Mutating a nanobody against chloroplast RBCX protein 1

A tyrosine on one of the target's helices, with a phenylalanine and an arginine on neighbouring turns, was the landmark of this site. The target was chaperonin-like RBCX protein 1 from flowering-plant chloroplasts, and the binder was a 114-residue nanobody. All structures and binding effects were computed, and none was measured.

Target sequence: MESSARILSPTQFPSLFSLPNLNRGNVFPVRPIKPRAFKPMRLHCSKMYVPGFGEASPESKAARNLHNFFTYVAVRIVTAQLESYNPEAYLELMEFLDRHSLNDGDKFLASLMRESSRHKALALRILEVRSAYCKNDFEWDNLKRLAFKMVSESNTRIMREYLTETSPSDTEK

Starting nanobody: QVQLVESGGGLVQAEGSLRLSCLVSGDTSGALSIGWYRQAPGKQREFVARISILGNLHYADSVRGRFTISKDNSKKTLYLQMGSLQPEDTAVYYCRLNKLNDYWGQGTQVTVSS

Numbering runs sequentially along each chain, with no antibody scheme. Each mutant was made from the incumbent, the best design so far, and compared with it. All mutations were in the nanobody.

1. G30M+R96V. The backbone of G30 in CDR1 hydrogen-bonded to target Y72 and R76. R96 in CDR3 formed a salt bridge with target D98 and a hydrogen bond to the target L97 backbone. The pair was predicted to be deleterious, and no reliable pose emerged. Valine can make neither of arginine's interactions, although methionine may also have contributed.

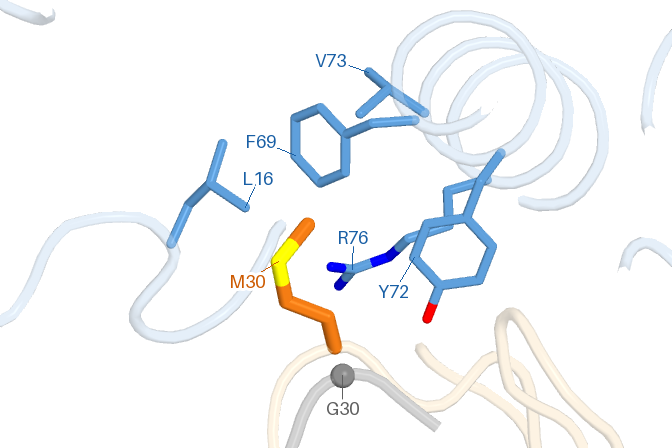
G30M near target F69, Y72 and R76, with the old side chain gray, the new one orange and target residues blue. Throughout, dashed lines are the polar contacts of just the one model drawn; the text goes by what most predictions agree on, which may be fewer bonds.

2. S33T+L100V. S33 in CDR1 grazed target M94, while L100 in CDR3 packed against target Y72. The predicted effect was negative, with the binding geometry left uncertain. The shorter valine may have struggled to reach the ring.

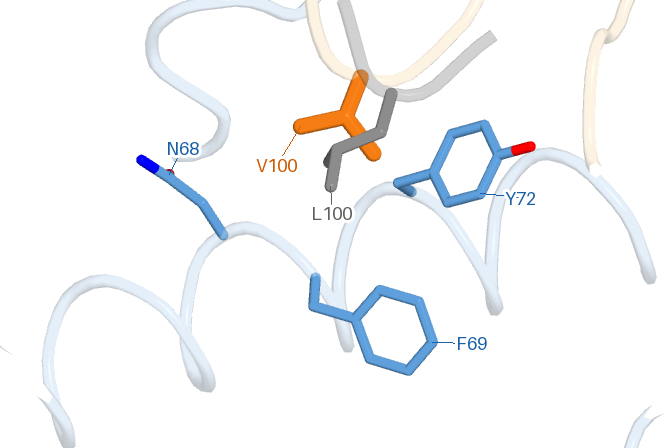
L100V beside target N68, F69 and Y72.

3. S33V+L54I+H58V. S33 lay at the edge of target M94. In CDR2, L54 rested on target E83, and H58 hydrogen-bonded to E83 while packing on target Y90. This mutant was predicted to be deleterious and could not be placed with confidence. Valine cannot supply histidine's hydrogen bond, one plausible cost among three changes.

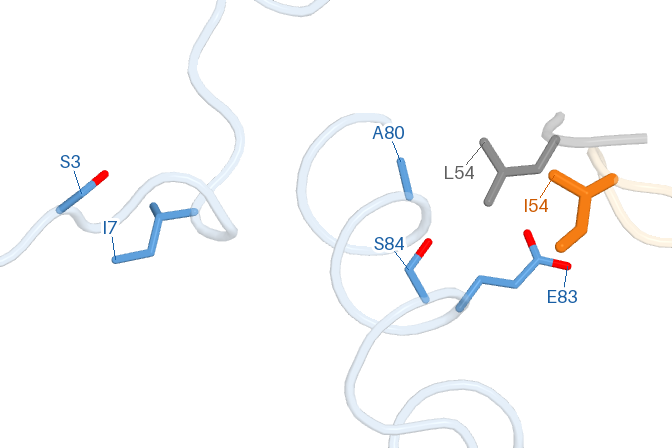
L54I with target A80, E83 and S84.

4. S52R+R96F. S52 in CDR2 hydrogen-bonded to target E83, and R96 engaged target L97 and D98. The prediction was again negative, without a trustworthy pose. Arginine might complement E83 in charge, but it is far larger than serine, and phenylalanine removed a positive partner for D98.

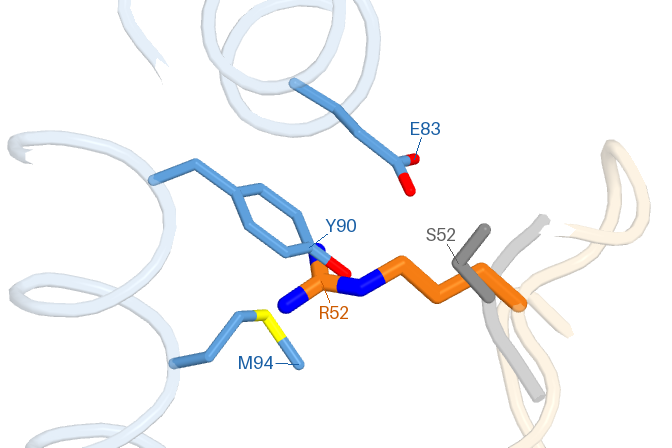
S52R laid onto the earlier design's pose, with target E83, Y90 and M94.

5. A31S+R50K. The backbone of A31 in CDR1 hydrogen-bonded to target R76. R50 in CDR2 lay against target M94 and formed a salt bridge with target D98. These modest changes were predicted to be deleterious, and the pose was unresolved. Lysine keeps the charge, so arginine's reach and flat guanidinium group may have mattered, unless A31S was responsible.

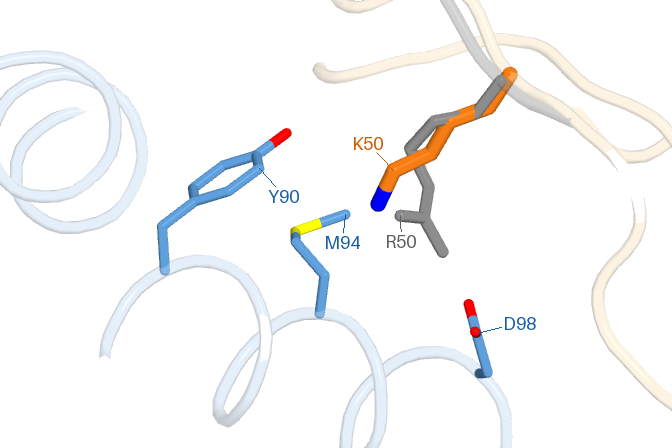
R50K superposed on the earlier design's pose, near target Y90, M94 and D98.

6. S33D+R96A+N101M. S33 and the CDR3 residue N101 only brushed target M94 and N103, respectively, whereas R96 held target L97 and D98. The combination had a negative predicted effect and gave no dependable complex. Losing R96 was the likeliest cause, since it had the most substantial contacts.

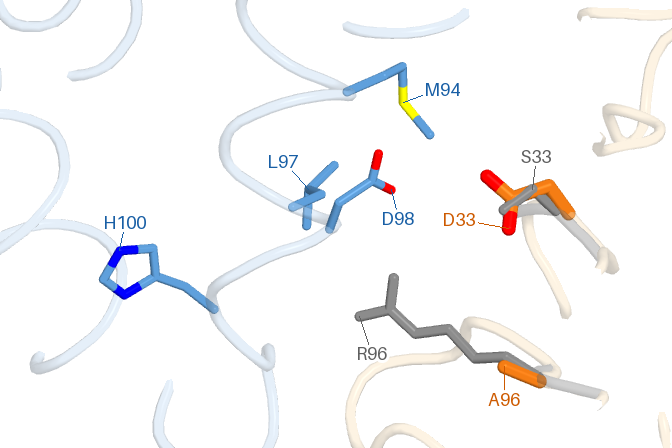
R96A and S33D laid onto the earlier design's pose, with target M94, L97 and D98.

7. S33D+L100I. S33 made marginal contact with target M94, and L100 sat on target Y72. This pair was predicted to be neutral, so the incumbent stayed. D33 remained marginal, while I100 packed on target F69 and Y72 and formed a backbone-to-backbone hydrogen bond with target N103. The extra contacts brought no net gain, but aspartate was tolerated here, pointing suspicion in mutant 6 toward the other mutations.

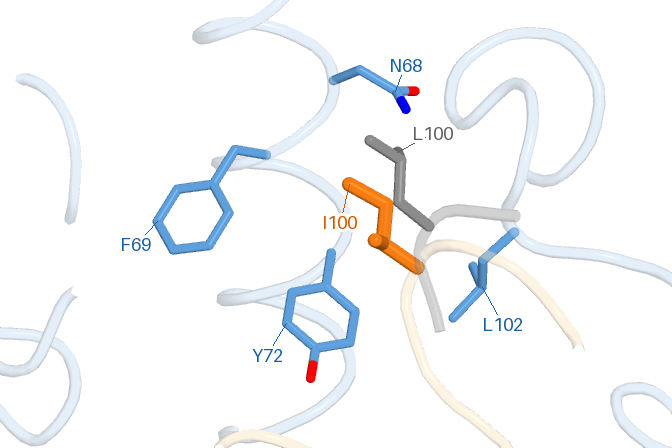
L100I among target N68, F69, Y72 and L102.

8. L54F+R96K. L54 packed against target E83, and R96 bound target D98 and the L97 backbone. The predicted effect was negative, and no convincing pose was found. Lysine may be unable to serve both of arginine's partners at once, or phenylalanine may have been too bulky for position 54.

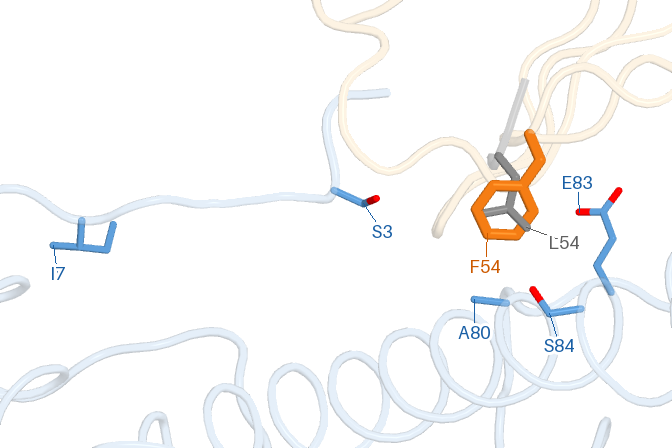
L54F near target A80, E83 and S84.

9. G30Q+N56R+K99I. G30 made backbone hydrogen bonds to target Y72 and R76, N56 in CDR2 packed on and hydrogen-bonded to target E83, and K99 in CDR3 skimmed target Y72 and L102. Together they were predicted to be neutral and were not kept. Q30 retained the backbone bonds and added packing on Y72. R56 still lay on E83 but bonded to its backbone, and I99 only grazed Y72. Position 30 apparently had room for a side chain.

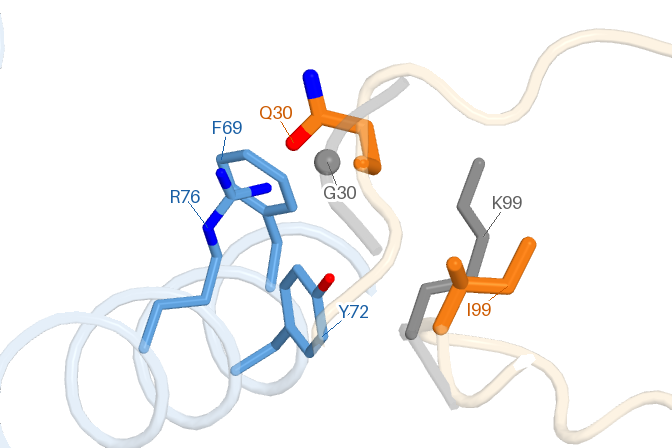
G30Q and K99I with target F69, Y72 and R76.

10. R50K+L54F. R50 contacted target M94 and D98, and L54 leaned on target E83. The mutant was predicted to be deleterious, with an uncertain placement. Each mutation had now appeared in two unfavorable combinations, casting doubt on both without separating their effects.

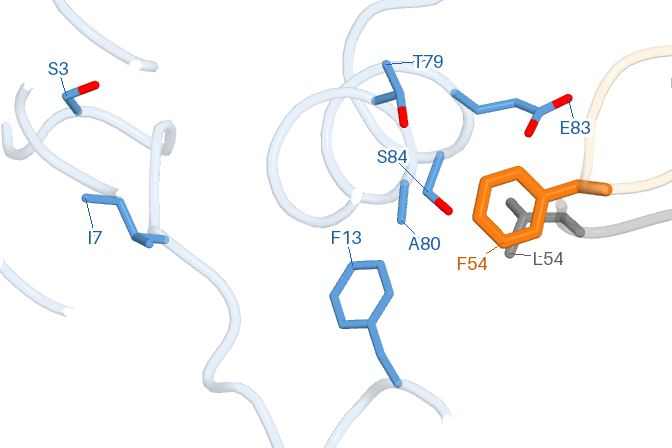
L54F alongside target T79, A80, E83 and S84.

11. L32F+R96Q. L32 in CDR1 nestled against target Y72, V75 and R76, while R96 paired with target D98 and the L97 backbone. The effect was predicted to be negative, and the complex was poorly defined. Phenylalanine may have crowded the helix, and glutamine offers hydrogen bonds but no charge.

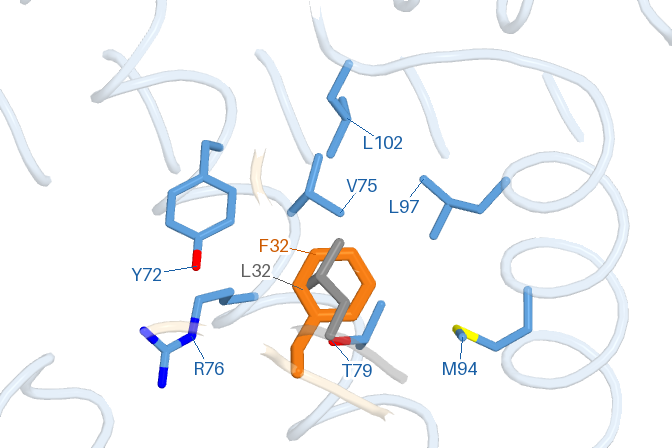
L32F with target Y72, V75, R76 and M94.

12. S29E+N98L. S29 in CDR1 had no stable target contact, and nanobody N98 in CDR3 just reached target L97. The pair was predicted to be strongly beneficial and became the incumbent. E29 still made no lasting contact, and L98 lightly touched target M94 and L97. Leucine plausibly suited these hydrophobic neighbours better than asparagine, but such slight contacts did not explain so large a gain, and neither mutation was tested alone.

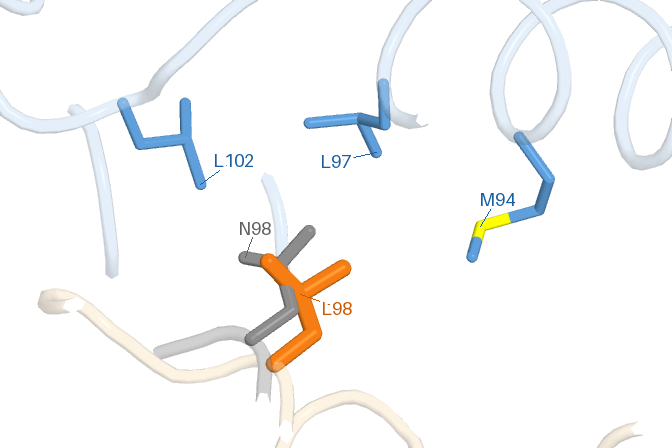
N98L facing target M94, L97 and L102.

13. A31Y+L100M. In the new incumbent, A31 only brushed target Y72 and R76, and L100 packed on Y72. The predicted effect was positive, and both mutations were carried forward. Y31 hydrogen-bonded to R76 through its backbone, while M100 spread across target N68, F69 and Y72. Flexible methionine may have fitted this aromatic patch well, though the credit could not be divided.

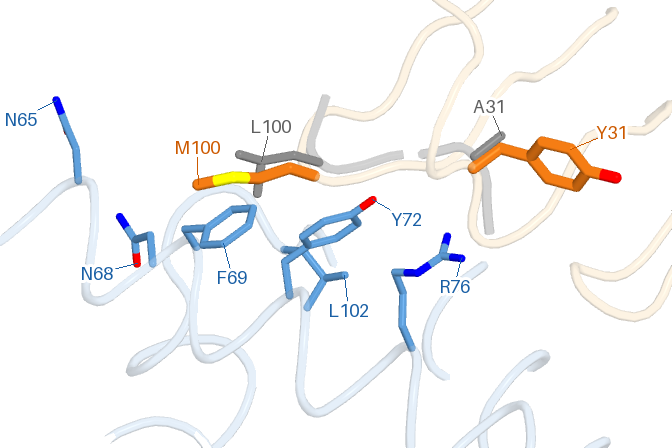
L100M and A31Y with target N68, F69, Y72 and R76.

14. T28I+G30D+L57P. Neither T28 in CDR1 nor L57 in CDR2 contacted the target consistently, while the G30 backbone bonded to target Y72 and R76. This mutant was predicted to be beneficial and replaced the incumbent. D30 traded those bonds for a salt bridge with R76, and I28 and P57 still lacked stable contacts. Elsewhere, K99 gained packing on Y72 and N56 lost its packing on target E83. Charge pairing was the most visible explanation, although the other mutations could have altered loop shape.

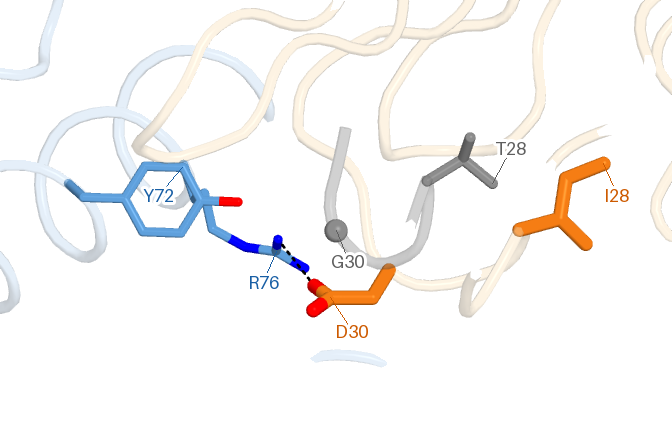
G30D and T28I with target Y72 and R76.

15. Y31A+I53M+H58Y. Y31 by then only skimmed target Y72 and R76. I53 in CDR2 packed on target R76 and A80, and H58 hydrogen-bonded to target E83 while lying against E83 and Y90. The set was predicted to be neutral and was not adopted. A31 grazed R76, M53 kept the same partners, and Y58 preserved histidine's contacts while adding target L91. However, D30's salt bridge gave way to a backbone hydrogen bond, and L54 and K99 lost their packing on A80 and Y72, respectively. Gains and losses may have cancelled.

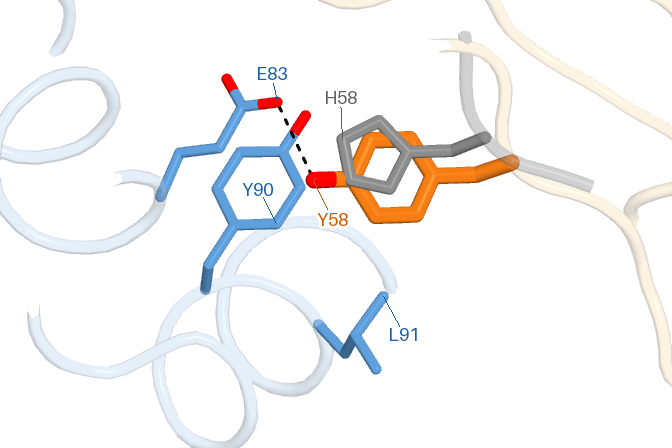
H58Y next to target E83, Y90 and L91.

The best design was mutant 14, carrying T28I+S29E+G30D+A31Y+L57P+N98L+L100M. It was predicted to be far better than the start, with a confidently modelled interface.

Final nanobody: QVQLVESGGGLVQAEGSLRLSCLVSGDIEDYLSIGWYRQAPGKQREFVARISILGNPHYADSVRGRFTISKDNSKKTLYLQMGSLQPEDTAVYYCRLLKMNDYWGQGTQVTVSS

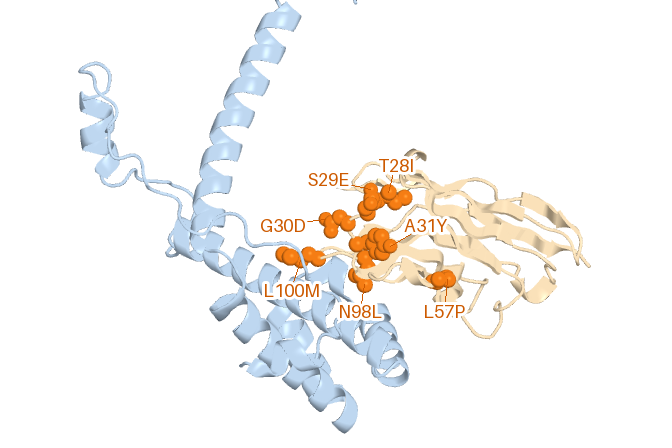
The final complex, with the target pale blue, the nanobody pale orange and side chains differing from the start as orange spheres.

For this target, the predictions favored polar partners for its charged residues, with hydrophobic packing in between. Target D98 was held by nanobody R50, R96 and framework Y37. Target E83 took hydrogen bonds from nanobody S52, N56 and H58, and target R76 paired with nanobody D30. The packing came largely from medium-sized nonpolar side chains on the nanobody: L32 on target Y72, V75, R76 and M94, I53 and L54 around target A80, L98 on target L97, and M100 across target N68, F69 and Y72.

The predictions argued against replacing R50 or R96, even with lysine, and against phenylalanine at 32 or 54 and valine at 58 or 100. Those warnings all came from combined mutations, so none was established individually. The favored designs kept both arginines and the hydrogen bonds to E83, while changing mainly weakly engaged CDR1 and CDR3 positions around them.